The surface in question is a patch of loops on a DUF2141 domain-containing protein from Flavobacteriaceae, where aromatic and aliphatic side chains sit beside a lysine and a serine.

The target sequence is: MKYLFLFLIVLSLNTYAQNEQLVLSIDNITKIKGTIEVGVFNKSDGFLEKNTAIKNYSIPVNNHTLIYTIKDLPEGDYAISMYQDINEDKKCNLNFIGVPKEPYAFSNNVKPKFSAPNFEECKFRLEKKTKLSISLLE

The starting design is a helical minibinder of 71 residues: SEDLEEYREMLKTLRDGVEDAAKDPKYIKSGETLFKRFEQKMKDSPNYTEEILKEYLELKEEFEEIVRANQ

Computed backbone of the complex, before any changes:
Amino acid sequence: MKYLFLFLIVLSLNTYAQNEQLVLSIDNITKIKGTIEVGVFNKSDGFLEKNTAIKNYSIPVNNHTLIYTIKDLPEGDYAISMYQDINEDKKCNLNFIGVPKEPYAFSNNVKPKFSAPNFEECKFRLEKKTKLSISLLE
Amino acid sequence: SEDLEEYREMLKTLRDGVEDAAKDPKYIKSGETLFKRFEQKMKDSPNYTEEILKEYLELKEEFEEIVRANQ
């Protein structure tokens, strides 16, 4: 009985763990093909480098606009990069200014001119329920 | 060819970068990065024309003058 009561307390504490909700509204998808490959970053060091995203998501493209909800991130500051993997090879080839050759986007709809953006330009705060509208660039 | 078209697009971007650096020194660092990438591309894919090389060298000299003027 004593250990059963303690076990129930531990279970109830786990039910109070907050799961923030990030709603991505992705538009300007001109080709209904492949997947949107989403990378999430939580620090400037290693931003946009291979294998440095803290989470990755793969969203099938079935419309010119997609809604995708991320529920497994705690409250905090993040930046998002994405590209449309049209041929589904999971490869992100970069152009001369260091952005994807396939359709791409960053949080805050940063539009690169001469270089990929930095983390601070793409940074947003995730709290309770956060919605981002992100438009693909070609 | 695809490489020659890519070189022409890269030259346009480089030219725009030099023009912006001439107007505002904050673009000098990104301009330096573009020149380094162009040089690496020329090393990796040496199929550029003499015209492409000449334009690159002209832009590089112009950019180096901008850098010196802001030191």

On the target, one loop stretch contributes Phe96, Ile97 and Gly98, and another contributes Lys113, Phe114 and Ser115. Nothing here is measured in a lab: the structures and the effects of the mutations are all computed. Each design is made from, and compared with, the best one so far, which I'll call the template.

The first design changes binder Ser30 to Glu in helix 2 and Pro46 to Lys in a loop, and predicted affinity is lower. Neither it nor the starting design can be placed reliably on the target, so there are no trustworthy contacts to explain the drop.

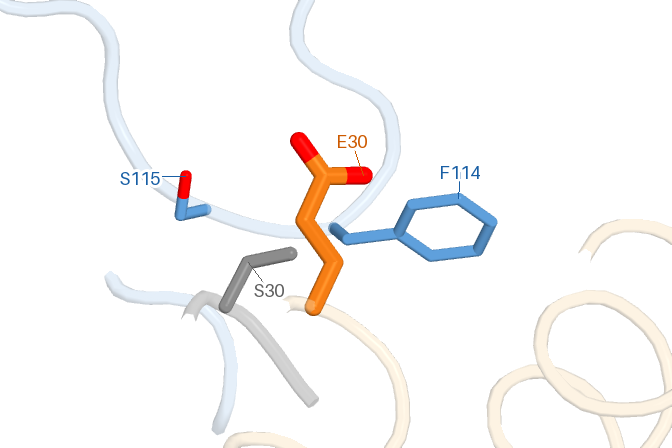
Binder Ser30 to Glu near target Phe114 and Ser115, with the old side chain in gray, the new one in orange and target residues in blue. Throughout, dashed lines are the polar contacts of just the one model drawn; a bond that most other predictions lack is treated as absent in the text.

Mutating binder Ser30 to Ala alone is computed to be unfavorable. Alanine generally suits a helix better than serine, but the binding mode stays unresolved.

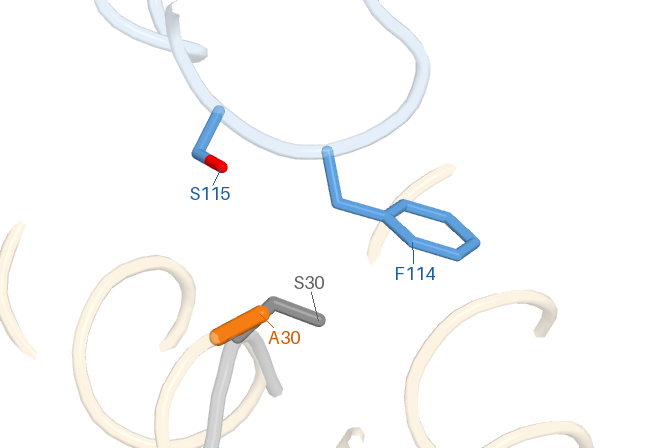
Binder Ser30 to Ala, with target Phe114 and Ser115.

With Thr13 to Ser and Asp16 to Ser in the binder's helix 1, predicted binding is weaker. The pair removes a methyl group and a negative charge, and the placement is too uncertain to say which matters.

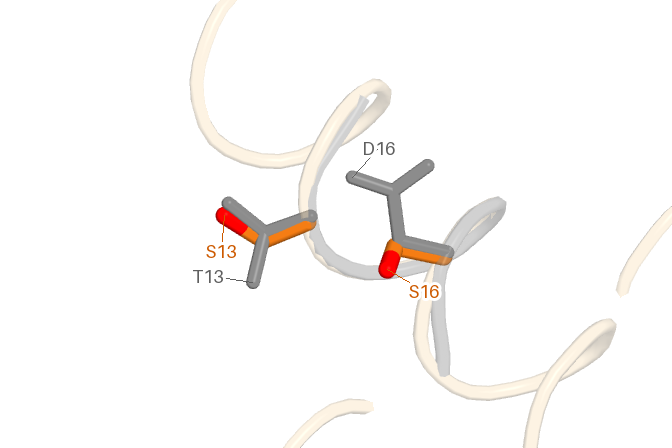
Binder Thr13 to Ser and Asp16 to Ser, with the old binder overlaid on the new pose and no target residue near enough to draw.

Changing Asp20 to Asn, also in helix 1, lowers predicted affinity. This removes a charge while keeping nearly the same shape, and again there is no dependable complex to interpret.

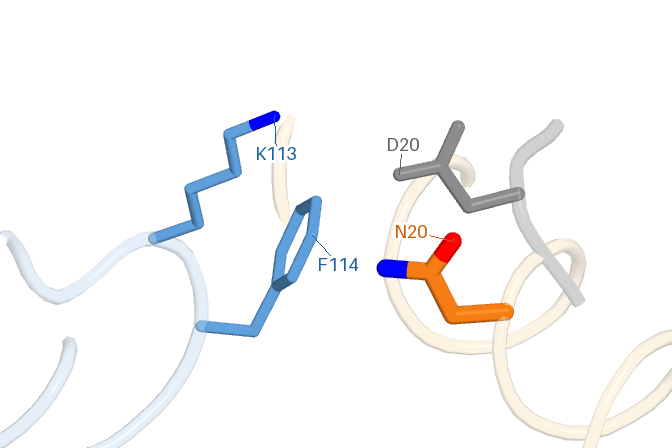
Binder Asp20 to Asn, with target Lys113 and Phe114.

Leu34 to Asp in the binder's helix 2 is computed to be unfavorable. Aspartate is a poor helix former and no substitute for a greasy side chain, though without a settled pose that is only a general argument. The starting design remains the template.

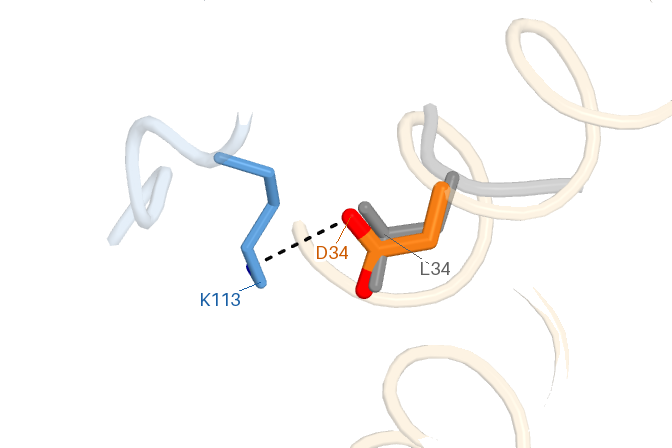
Binder Leu34 to Asp near target Lys113, with the old binder overlaid on the new pose.

The next design combines binder Asp20 to Glu with Glu32 to Asp, and predicted affinity is much higher. A well-defined complex now appears, in which Glu20 lies against target Phe114, while Asp32 in helix 2 makes no lasting contact with the target. Glutamate's extra methylene may help it reach the ring, but the two mutations are not tested separately. Both go into the new template.

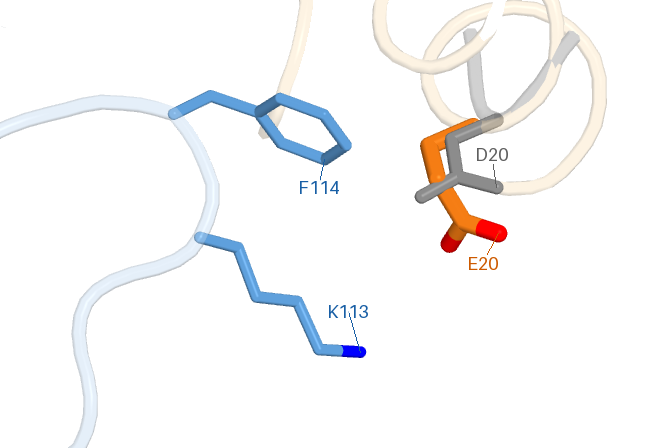
Binder Asp20 to Glu, with target Lys113 and Phe114.

Binder Glu20 to Val together with Tyr27 to His weakens predicted binding. Valine still meets target Phe114, but the contact that Tyr27 makes with that ring from helix 2 disappears with histidine. The smaller, more polar ring may leave Phe114 less covered, although valine could share the blame.

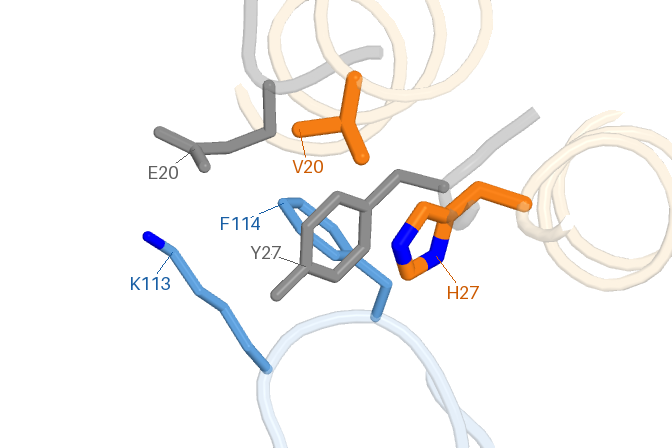
Binder Glu20 to Val and Tyr27 to His, with target Lys113 and Phe114.

For Gly17 to Phe in the binder's helix 1, predicted binding is stronger. Glycine only grazes target Phe114, whereas phenylalanine rests against it, probably filling an empty space with nonpolar surface. Binder Glu20 also gains a salt bridge to target Lys113, while binder Leu34 loses touch with Phe114. Phe17 joins the template.

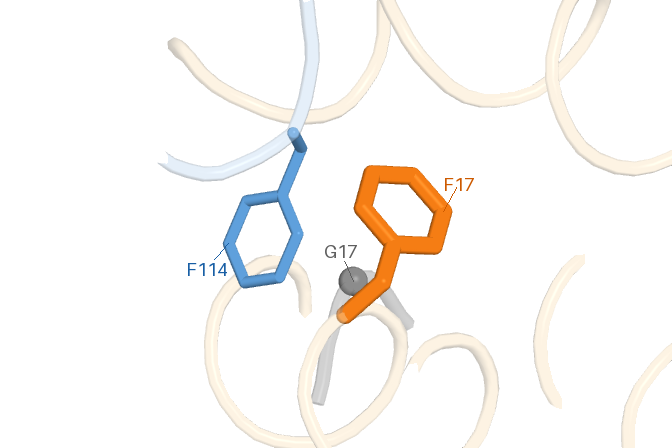
Binder Gly17 to Phe beside target Phe114.

Arg37 to Leu in the binder's helix 2 is computed to be strongly unfavorable. Arginine lies along target Phe96 and hydrogen bonds to the backbone of Phe96 and Ile97. Leucine touches both residues, but its side chain cannot donate a hydrogen bond. Binder Leu14 and Phe38 also come away from Phe96, even as Leu34 regains target Phe114. This suggests that arginine holds the loop where its neighbors can reach it.

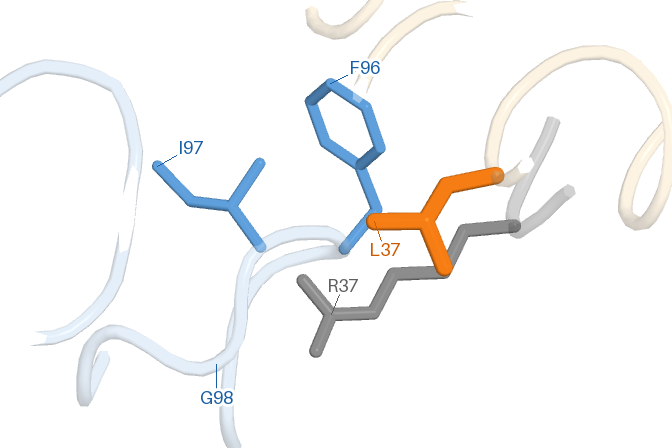
Binder Arg37 to Leu, with target Phe96, Ile97 and Gly98.

Taking binder Leu14 to Phe in helix 1 makes predicted affinity much lower. Leucine sits against target Phe96, yet the larger phenylalanine hardly contacts it. The rigid ring probably fits this space poorly, so more hydrophobic bulk does not guarantee more packing.

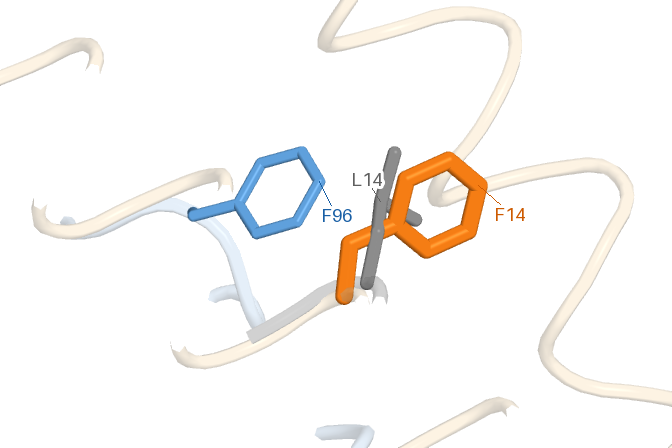
Binder Leu14 to Phe beside target Phe96.

When binder Phe17 to Tyr is paired with Phe38 to Gln in helix 2, predicted binding is far weaker. Tyr17 keeps the contact with target Phe114, Gln38 keeps the one with target Phe96, and binder Glu20 adds packing against target Lys113, so the contacts alone don't explain the loss. Both mutations put polar groups beside aromatic rings, where shedding water may be costly.

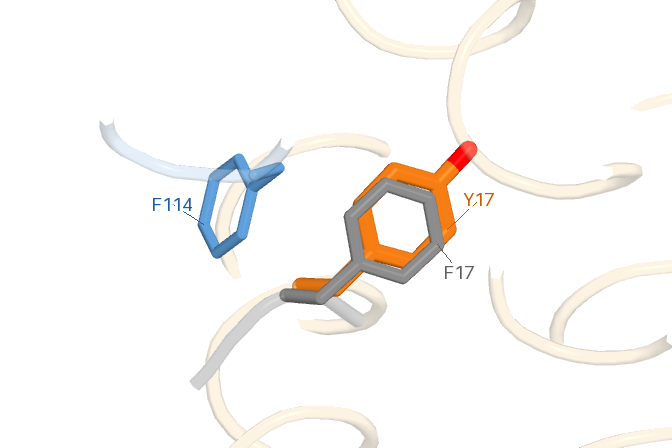
Binder Phe17 to Tyr beside target Phe114.

Binder Ser30 to Ala comes up again on the current template, and predicted affinity is essentially unchanged. Either small side chain touches target Phe114, so the hydroxyl seems dispensable here. The same mutation is computed to be unfavorable in the starting design, a reminder that effects depend on background. The template keeps serine.

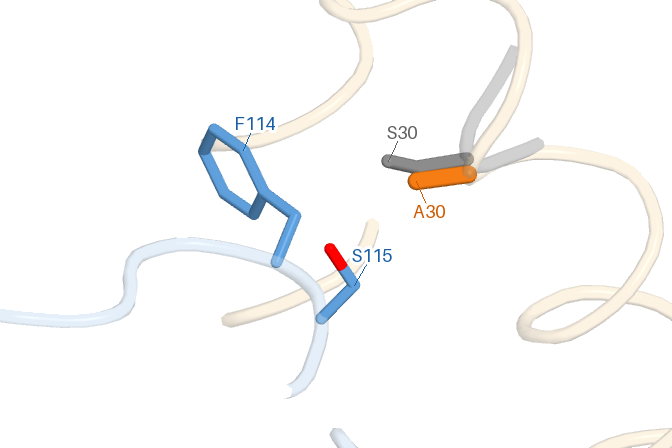
Binder Ser30 to Ala, with target Phe114 and Ser115.

With binder Leu34 to Phe, predicted affinity is lower. Leucine contacts target Phe96 and Ile97, while phenylalanine keeps Ile97 and trades Phe96 for Phe114. Binder Thr13 picks up Ile97, but Asp16 loses Phe114 and Arg37 loses its hydrogen bond to the Ile97 backbone. A ring wedged between the two loop stretches may unsettle the fit on both sides.

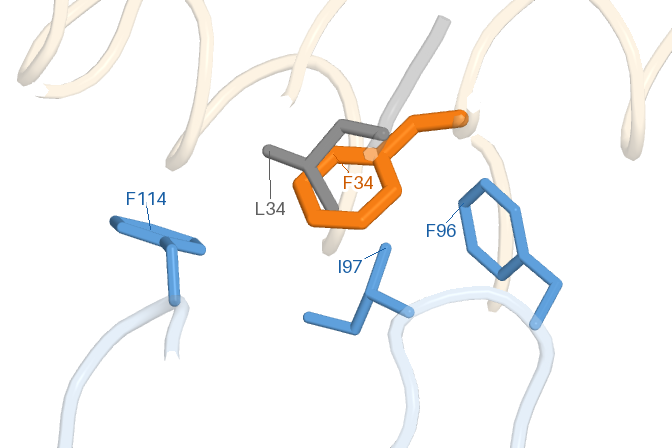
Binder Leu34 to Phe, with target Phe96, Ile97 and Phe114.

The combination of Phe17 to Leu and Glu19 to Arg in the binder's helix 1 is computed to be favorable. Leu17 preserves the packing against target Phe114, and binder Leu34 now reaches that ring too. Position 19 has no persistent target contact as either residue. The gain comes despite losing the Glu20 salt bridge to target Lys113 and the Arg37 hydrogen bond to target Ile97. Leucine may let Phe114 settle better between the helices, though an indirect effect of the charge reversal is also possible. Both mutations are carried forward.

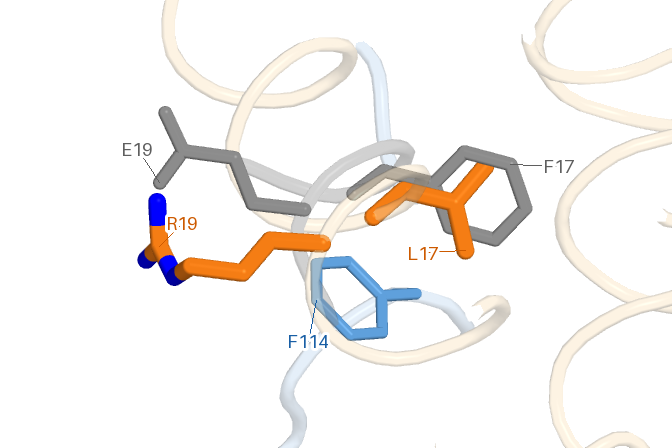
Binder Phe17 to Leu and Glu19 to Arg, with target Phe114.

Binder Leu14 to Met plus Asp16 to Phe gives weaker predicted binding. Methionine still contacts target Phe96, and Phe16 adds target Lys113 to the Phe114 contact that aspartate makes. The Glu20 salt bridge returns, but binder Ser30 separates from Phe114 and binder Phe38 from Phe96. Gains at the lysine apparently fail to pay for looser packing around the rings.

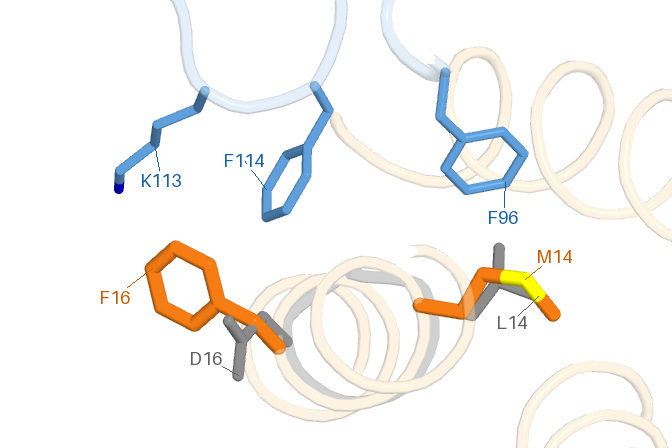
Binder Asp16 to Phe and Leu14 to Met, with target Phe96, Lys113 and Phe114.

In a design carrying binder Ser30 to Met and Arg37 to Trp, predicted affinity is far lower. Methionine maintains the contact with target Phe114. Tryptophan lies against target Phe96 and Ile97 without arginine's hydrogen bond to the Phe96 backbone. Binder Leu14 and Phe38 lose Phe96, and Leu34 loses Ile97. The resemblance to Arg37 to Leu points to position 37, although Met30 may contribute.

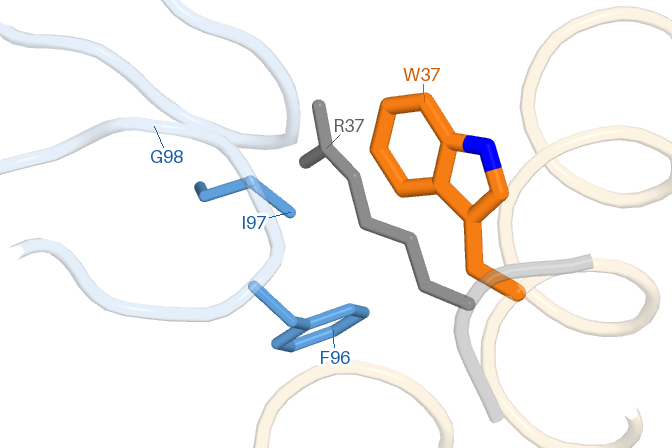
Binder Arg37 to Trp, with target Phe96, Ile97 and Gly98.

Mutating binder Asp16 to Thr and Leu17 to Ala is computed to be highly unfavorable. Both positions still touch target Phe114, so no vanished contact accounts for it. Alanine plausibly covers less of the ring, and beta-branched threonine may sit awkwardly in the helix, but their effects can't be separated.

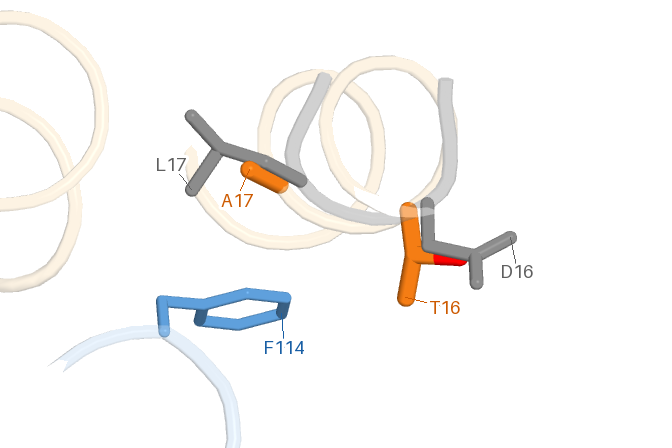
Binder Asp16 to Thr and Leu17 to Ala, with target Phe114.

The best design overall differs from the start by Gly17 to Leu, Glu19 to Arg, Asp20 to Glu and Glu32 to Asp. Its predicted binding is much stronger than the starting design's, and its interface is modelled with confidence.

Its sequence is: SEDLEEYREMLKTLRDLVREAAKDPKYIKSGDTLFKRFEQKMKDSPNYTEEILKEYLELKEEFEEIVRANQ

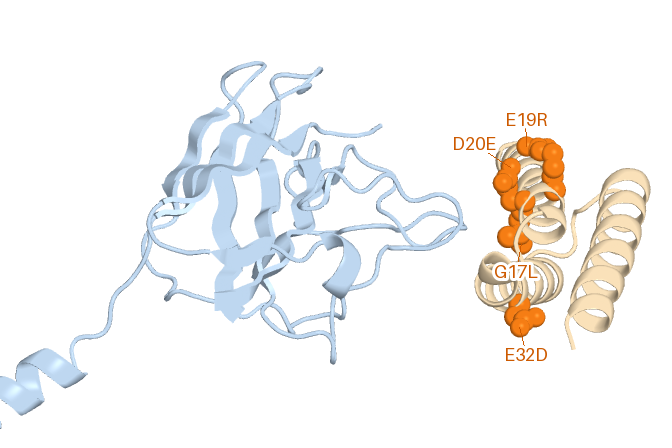
The whole final complex, with the target in pale blue, the binder in pale orange and the side chains that differ from the start as orange spheres.

What the predictions favor is a pair of helices closely fitted around target Phe96 and Phe114. Binder Met10, Thr13, Leu14, Arg37 and Phe38 gather around Phe96, while Asp16, Leu17, Glu20, Tyr27 and Ser30 surround Phe114. Binder Leu34 spans both rings and also meets target Ile97.

On the binder, they favor arginine at 37, which can hydrogen bond to the loop backbone, and leucine over phenylalanine at 14 and 34. Position 17 does best with a substantial nonpolar side chain, and 30 accepts serine or alanine. Glutamate at 20, tyrosine at 27 and phenylalanine at 38 look worth keeping, though that evidence comes from paired mutations. The predictions argue against swapping Arg37 for a hydrophobic residue, making the nonpolar contacts around the rings more polar, or pursuing target Lys113 at the expense of packing against the two phenylalanines.